The binder covered a patch of Staphylococcus aureus thiamine-phosphate synthase made of two helical segments and neighbouring loops, where hydrophobic side chains lay among acidic ones. The structures described here were predicted, and every effect on binding came from a model's assessment of the interface rather than from measurement.

Target sequence: MFNQSYLNVYFICGTSDVPSHRTIHEVLEAALKAGITLFQFREKGESALKGNDKLVLAKELQHLCHQYDVPFIVNDDVSLAKEINADGIHVGQDDAKVKEIAQYFTDKIIGLSISDLDEYAKSDLTHVDYIGVGPIYPTPSKHDAHIPVGPEMIATFKEMNPQLPIVAIGGINTNNVAPIVEAGANGISVISAISKSENIEKTVNRFKDFFNN

Starting 75-residue minibinder: GAEYIRRLVELAEHIVRLAGQVIEQFRAAIRAERSGATKRDLEQRLERLEKLHEIHKAKAARYRREQREAQRRAQ

Here is the predicted structure of the unmutated complex.
Amino acid sequence: MFNQSYLNVYFICGTSDVPSHRTIHEVLEAALKAGITLFQFREKGESALKGNDKLVLAKELQHLCHQYDVPFIVNDDVSLAKEINADGIHVGQDDAKVKEIAQYFTDKIIGLSISDLDEYAKSDLTHVDYIGVGPIYPTPSKHDAHIPVGPEMIATFKEMNPQLPIVAIGGINTNNVAPIVEAGANGISVISAISKSENIEKTVNRFKDFFNN
Amino acid sequence: GAEYIRRLVELAEHIVRLAGQVIEQFRAAIRAERSGATKRDLEQRLERLEKLHEIHKAKAARYRREQREAQRRAQ
């Protein structure tokens, strides 16, 4: 059975998400020491590592996560997740068929992005351990074309399916978590709020405070 | 800009329509339900969904007002 407390402080990161003076290894280790509960390797963009370079990095980051007993989730890349025996995979609406993924990942964590009620209605959630709902708040990127849905979308999904674990994503920082918790989210997921934080330990501890009591 | 606010309005109004459909599904489920405990659970969740529906409507109405304001400023 999926442990929904894994969602409490869900760090998402790829090489382009870290500041230029730090490596992703340094950022991830600081976040792990501070007590993140789940990590997703999301390697996207034009400068993203590919092939063997991506594989080598994924193995290194997975090893690091496992030293702290934190599950390692791969974003989208089913072949990579299979090759390294990842702890789980997270996919979006455009990237994979959940039924096919579940065939290869029977004992692994499976997450699915759902942004609105239409996507919810179309999705087969039978084999999904959690959904990611967002973007909750506006984000710095205007190019994404994604419109924020607000914390009330989380509350709506929780009334529709109280047993389905939800992690919130998009525009989240230490100052705007409370409405997400009040809406019933099992956790938050962030990229830059941790990866670009001037004090990763303090940031992670503040996030943890919203879910440990 | 104008394109961003237009998309906010479109999404917010779409959510209102879909939330209304969820509410009707709950009403139908309640009418069909034979278990008193299950029926009470559905009724409590419906009440909360109805409150959320009003929040979604207020949000859409707010974005519609912002859109009209932006259009007037562009004149």

The binder's first helix ran from target Ile147, in a loop, past Leu117, Asp118 and Met153 to Met160. Its second helix followed the target helix bearing Glu152, Thr156 and Glu159. Throughout, residues numbered above 100 belong to the target and the rest to the binder.

## Variant 1: Ile15Asn

Ile15Asn, in the first helix, strengthened the modelled interaction and became the baseline. Isoleucine had rested against target Met153, whereas asparagine only grazed Asp116, Leu117 and Met153. Elsewhere, binder Leu11 reached Asp116 and Phe26 reached Met160, so the benefit may have come from how the helix settled.

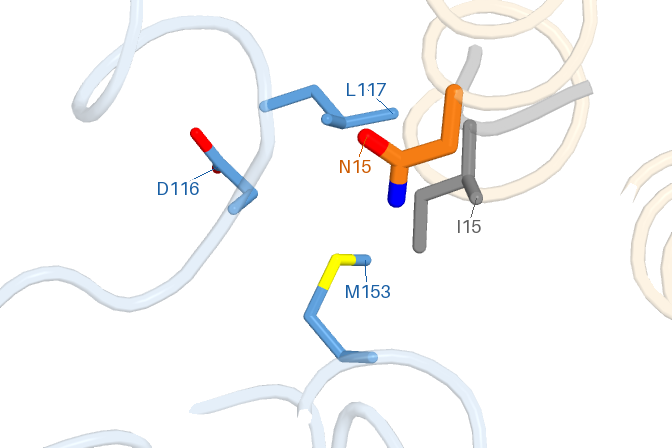
Ile15Asn near target Asp116, Leu117 and Met153, with the old side chain gray, the new one orange and target residues blue. In every panel, a dashed line is a polar contact in that particular model; the text goes by what most predictions agree on, which may be fewer bonds.

## Variant 2: Leu8Ala and Leu11Gln

Together, Leu8Ala and Leu11Gln ranked better, and both were carried forward. Both first-helix positions still met target Ile147, although position 11 lost its contact with Asp116. Large hydrophobic side chains were apparently unnecessary here, but neither edit could be credited separately.

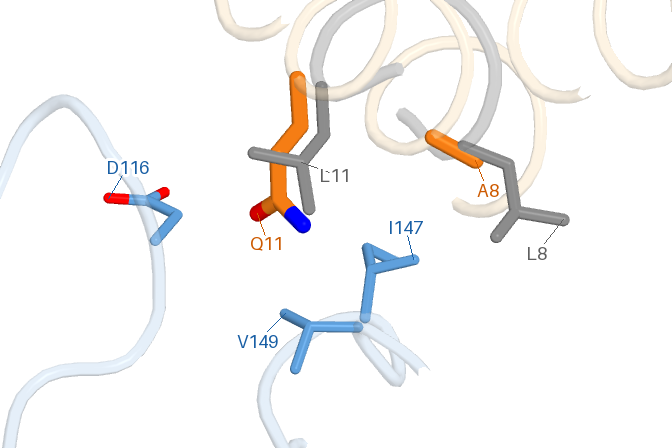
Leu8Ala and Leu11Gln with target Asp116, Ile147 and Val149.

## Variant 3: Gly1Asp

Gly1Asp left the ranking about the same and was not kept. Neither residue, at the binder's N-terminus, made steady contact with the target.

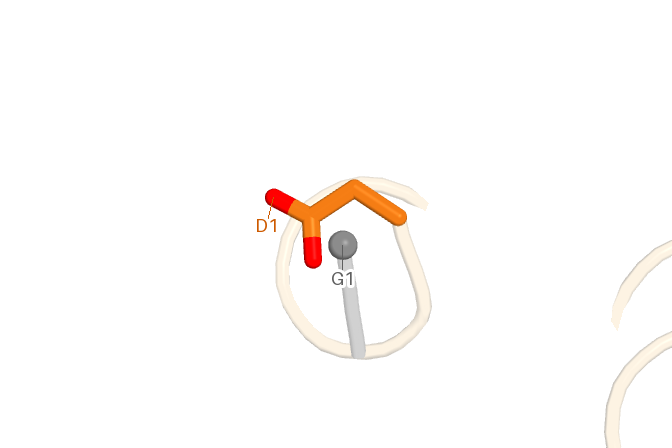
Gly1Asp, with no target residue close enough to draw.

## Variant 4: Arg7Leu and Asn15Ile

Arg7Leu with Asn15Ile ranked level with the baseline, which stood. Leucine lay against target Ile147 as arginine had, and the restored isoleucine returned to Met153. Isoleucine's earlier disadvantage did not show, perhaps because Leu7 or the intervening edits offset it.

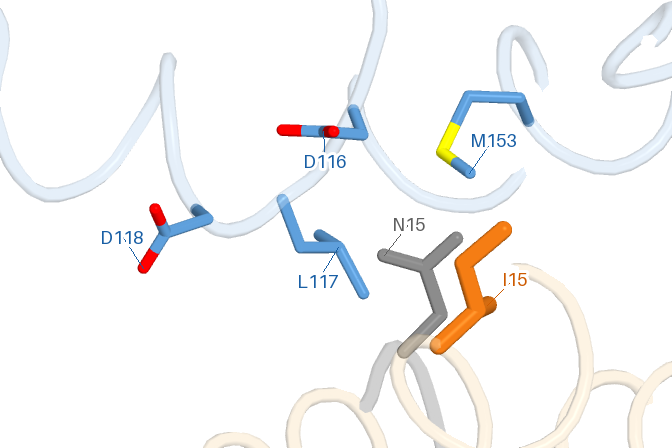
Asn15Ile with target Asp116, Leu117, Asp118 and Met153.

## Variant 5: His56Phe

His56Phe, in the second helix, made little difference to the modelled interaction and was dropped. Phenylalanine kept the ring contacts with target Glu152 and Met153 but could not hydrogen-bond to Thr156, and binder Arg45 lost its bond to the Met160 backbone. Filling this space may have mattered more than the hydrogen bond.

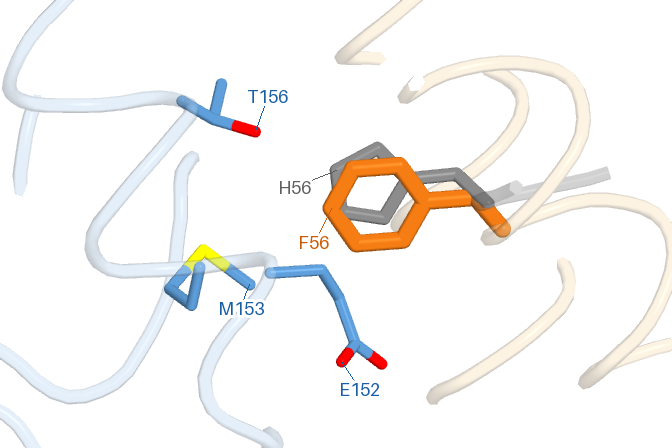
His56Phe beside target Glu152, Met153 and Thr156.

## Variant 6: Arg48Asn

The ranking held steady with Arg48Asn, so the baseline stayed. This second-helix position exchanged a salt bridge with target Glu159 for a hydrogen bond, suggesting that a neutral polar partner could serve.

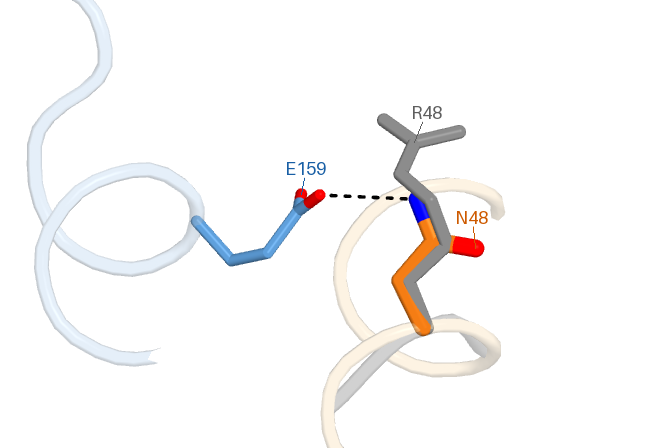
Arg48Asn beside target Glu159.

## Variant 7: His14Thr

With His14Thr the modelled interaction got stronger, and the edit joined the baseline. Histidine had lain against target Asp118 and hydrogen-bonded to it, while threonine hardly reached it. However, binder Gln11, a turn away on the first helix, gained a hydrogen bond to Asp116. The smaller residue may have allowed its neighbour a better position.

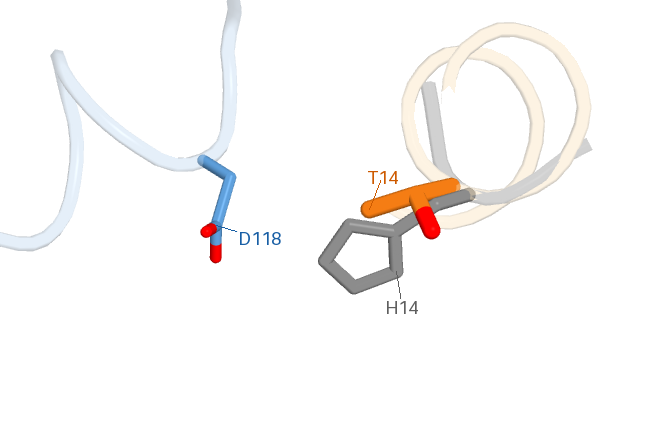
His14Thr beside target Asp118.

## Variant 8: Lys59Arg

Lys59Arg, in the second helix, ranked about the same and was set aside. Arginine preserved the salt bridge with target Glu152 and leaned on Val149, shifting the backbone hydrogen bond from Val149 to Pro148. Binder Arg7, Phe26 and Arg45 lost contacts at no evident cost.

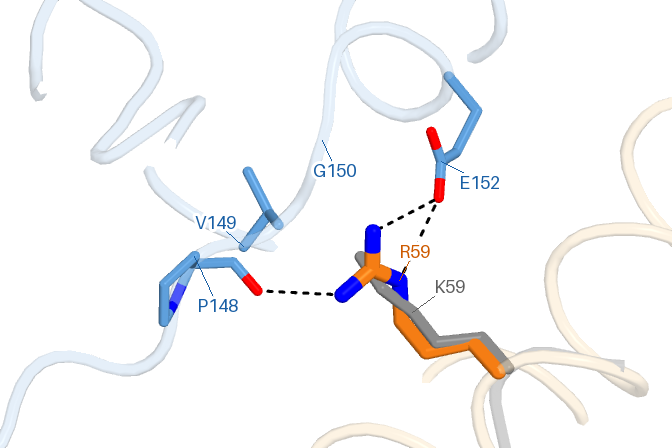
Lys59Arg with target Pro148, Val149, Gly150 and Glu152.

## Variant 9: Ile55Lys

Ile55Lys brought no clear change in rank and was not retained. Isoleucine had sat against target Glu152 from the second helix. Lysine, despite its complementary charge, only brushed that residue and formed no salt bridge.

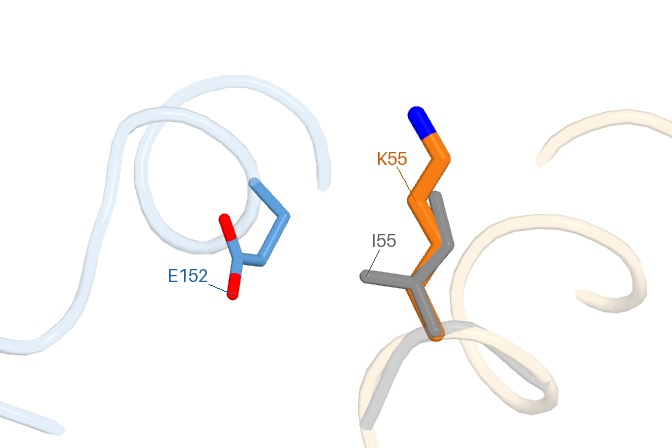
Ile55Lys beside target Glu152.

## Variant 10: Asn15Tyr and His56Ser

Combining Asn15Tyr and His56Ser weakened the modelled interaction, and neither was kept. Tyrosine gave up asparagine's hydrogen bond to the target Leu117 backbone, but contacted Leu117 and Met153 and bonded to Thr156. Serine lost histidine's hold on Met153 and Thr156, while binder Leu52 and Ile55 came away from Glu152. Moving bulk from one helix to the other may have disturbed the fit, though either edit could have been responsible.

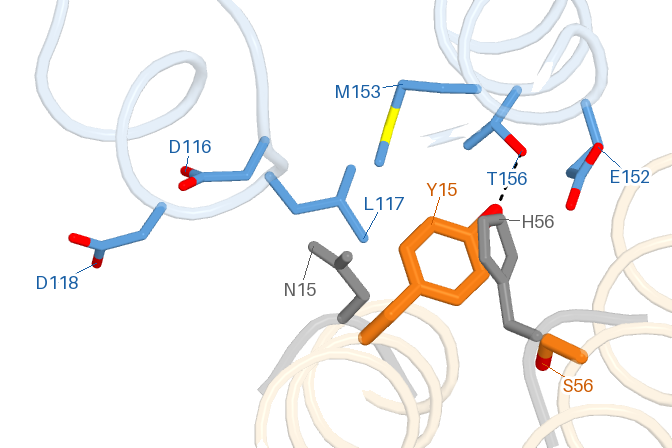
Asn15Tyr and His56Ser with target Leu117, Glu152, Met153, Thr156 and nearby residues.

## Variant 11: Tyr4Ile

Tyr4Ile, early in the first helix, ranked alongside the baseline without replacing it. Isoleucine scarcely reached target Ile147, where the tyrosine had rested. Binder Arg7 traded its loop contacts for a salt bridge with Asp144, and Gln11 moved its hydrogen bond from Asp116 to the Ile147 backbone, possibly compensating.

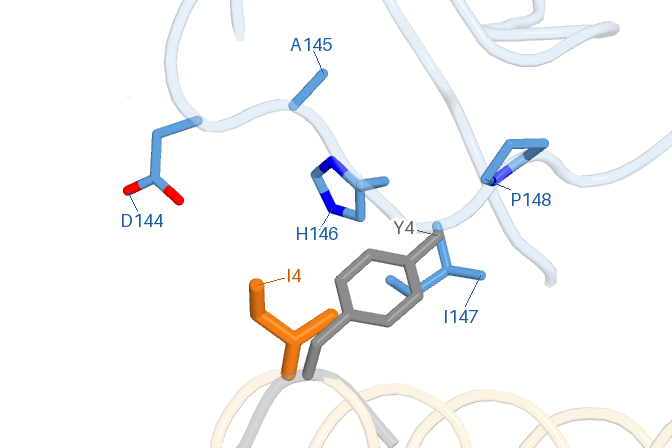
Tyr4Ile beside target residues Asp144 through Pro148.

## Variant 12: Val16Ile

Val16Ile had no appreciable effect on the ranking and was left out. Neither side chain at this first-helix position engaged the target steadily.

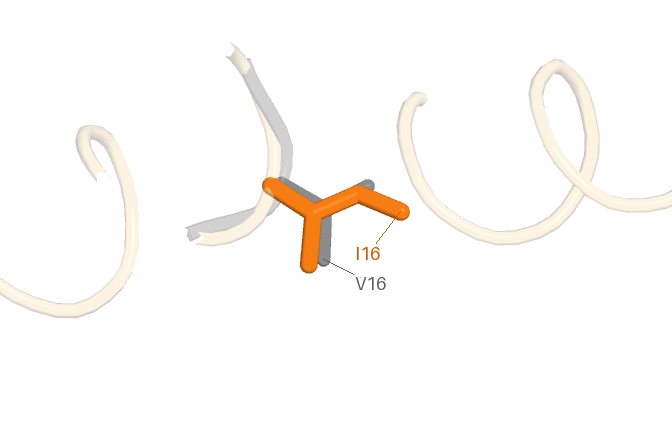
Val16Ile, with no target residue within drawing range.

## Variant 13: Lys59Ala

Lys59Ala ranked worse, so lysine stayed. Alanine could supply neither the salt bridge to target Glu152 nor the hydrogen bond to the Val149 backbone, and binder Arg7 also lost its contacts with Ala145 and Ile147. Since arginine had been tolerated, position 59 appeared to need a polar side chain able to reach Glu152.

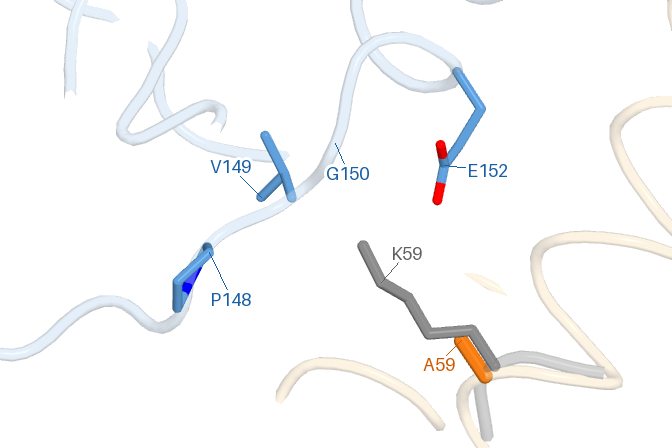
Lys59Ala with target Pro148, Val149, Gly150 and Glu152.

## Variant 14: Asn15Val

The modelled interaction was about as strong with Asn15Val, which was not adopted. Valine exchanged the hydrogen bond to the target Leu117 backbone for nonpolar contact with Met153. Asparagine's bond therefore seemed replaceable, at least by a compact hydrophobic residue.

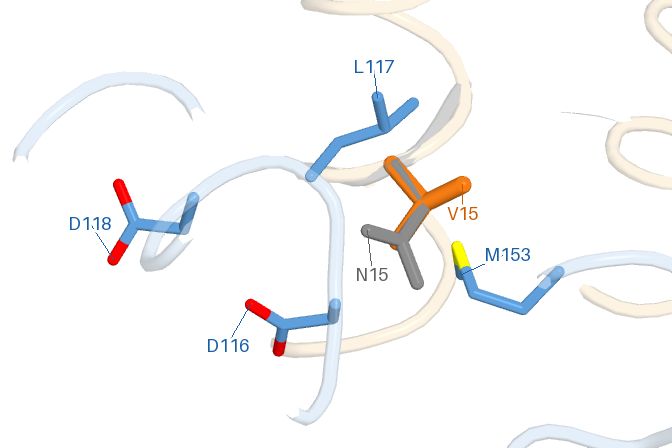
Asn15Val with target Asp116, Leu117, Asp118 and Met153.

## Variant 15: Thr14Arg and Lys59His

Thr14Arg and Lys59His together ranked much like the baseline, which remained. Arginine formed salt bridges with target Asp116 and Asp118, where threonine had made little contact. Histidine still hydrogen-bonded to Glu152 but lacked lysine's salt bridge and its bond to Val149. A gain may have balanced a loss, or both edits may have been neutral.

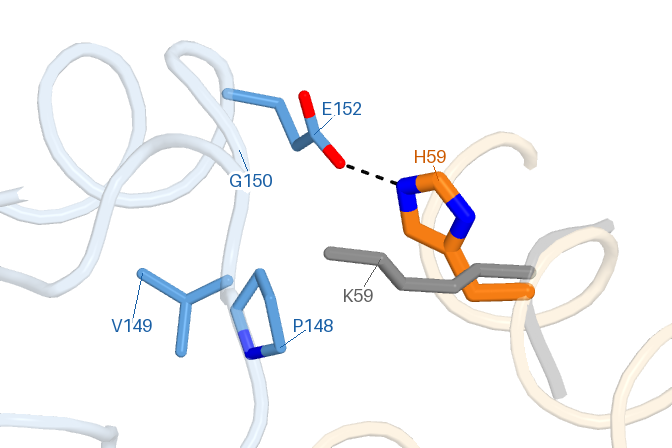
Lys59His with target Pro148, Val149, Gly150 and Glu152.

## Variant 16: Thr38Glu and Ile55Lys

Pairing Thr38Glu with Ile55Lys left the rank essentially unchanged, and both second-helix edits were dropped. Position 38 had no steady target contact before or after, and Lys55 again only skimmed target Glu152.

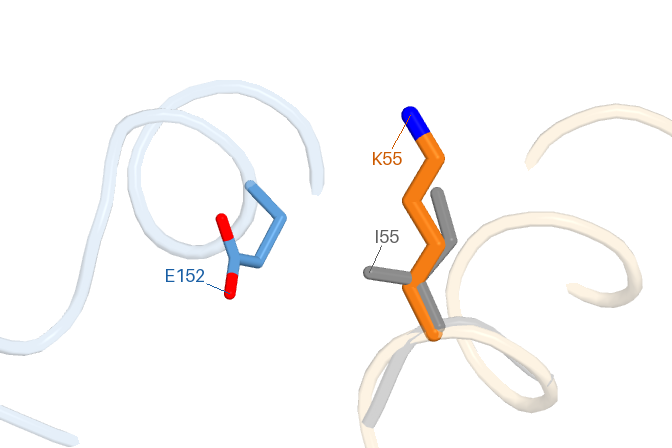
Ile55Lys next to target Glu152.

## Variant 17: Thr14Asp and Leu52Ser

The modelled interaction got weaker with Thr14Asp and Leu52Ser, and the baseline stood. Aspartate lost threonine's light contact with target Asp118, and serine only grazed Glu152, Ala155 and Thr156, which leucine had covered. Repulsion near the target's aspartates and lost hydrophobic packing were both plausible causes, which this pairing could not separate.

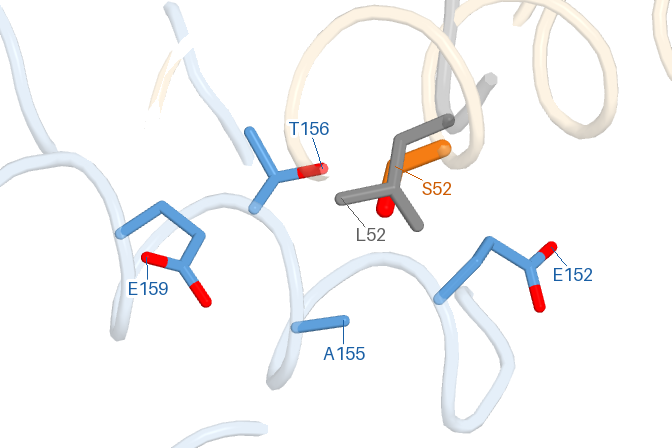
Leu52Ser with target Glu152, Ala155, Thr156 and Glu159.

## Variant 18: Ala8Leu and Lys59Arg

Ala8Leu with Lys59Arg ranked worse and was discarded. Leucine met target Ile147 as alanine had. Arginine kept the Glu152 salt bridge, this time without a backbone hydrogen bond, and binder Asn15 shifted its packing from Leu117 to Met153. Because Lys59Arg alone had been neutral, the added bulk at position 8 was the likelier cause, alone or in combination with arginine.

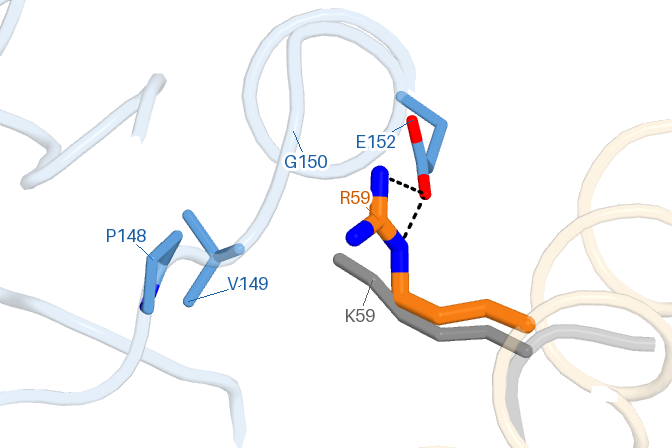
Lys59Arg near target Pro148, Val149, Gly150 and Glu152.

## Variant 19: Gln11Asn

Gln11Asn ranked on a par with the baseline and was not kept. The shorter amide still hydrogen-bonded to target Asp116 and lay against Ile147, so either length seemed to suit this position.

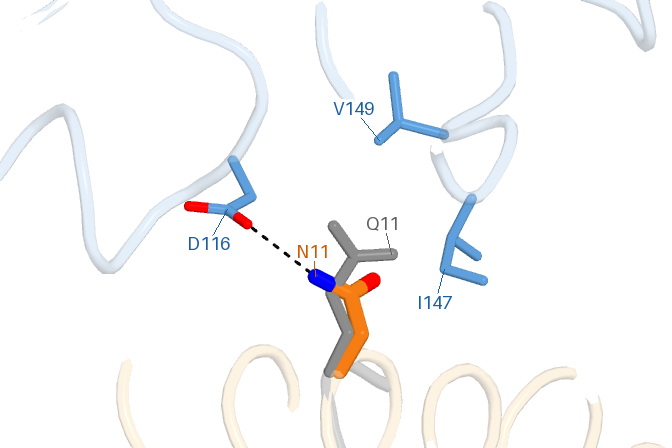
Gln11Asn with target Asp116, Ile147 and Val149.

## The best design

Variant 7, carrying Leu8Ala, Leu11Gln, His14Thr and Ile15Asn, was the overall best. It ranked far better than the start, and its interface was predicted with confidence.

Final sequence: GAEYIRRAVEQAETNVRLAGQVIEQFRAAIRAERSGATKRDLEQRLERLEKLHEIHKAKAARYRREQREAQRRAQ

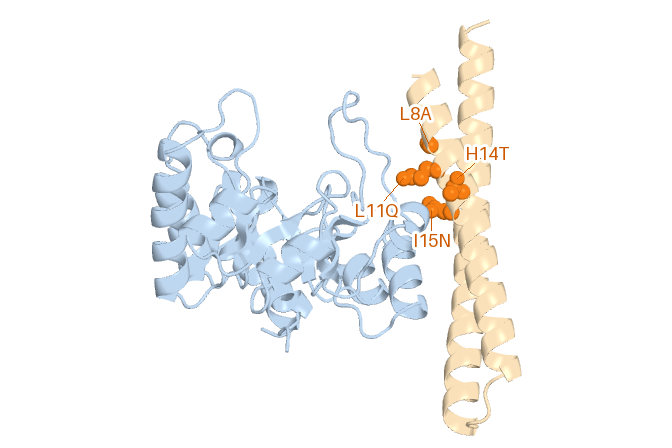
The final complex, with the target pale blue, the binder pale orange and side chains that differ from the start as orange spheres.

## What this target wants from a binder

On the first helix, the predictions favored modest side chains facing target Ile147 and the Asp116 to Asp118 stretch: alanine at 8 together with an amide at 11, threonine over histidine at 14, and a compact asparagine or valine at 15. Binder Tyr4 and Arg7 flanked these at the loop, while Leu18 covered target Leu117 and Asp118, and Val22 and Phe26 met Met160. Those last three binder positions were never varied.

On the second helix, the clearest predicted preference was for a side chain at 59 that could bond to target Glu152, with lysine or arginine serving. The results were also consistent with a ring at 56 against Met153 and leucine at 52 over Ala155 and Thr156. Near Glu159, where binder Arg45 and Leu49 also sat, position 48 accepted arginine or asparagine.

The predictions argued against alanine at 59 and against three combinations: Tyr15 with Ser56, Asp14 with Ser52, and Leu8 with Arg59. Although the surface was acidic, an extra lysine at 55 brought no predicted gain, so positive charge appeared useful only where it could reach a partner.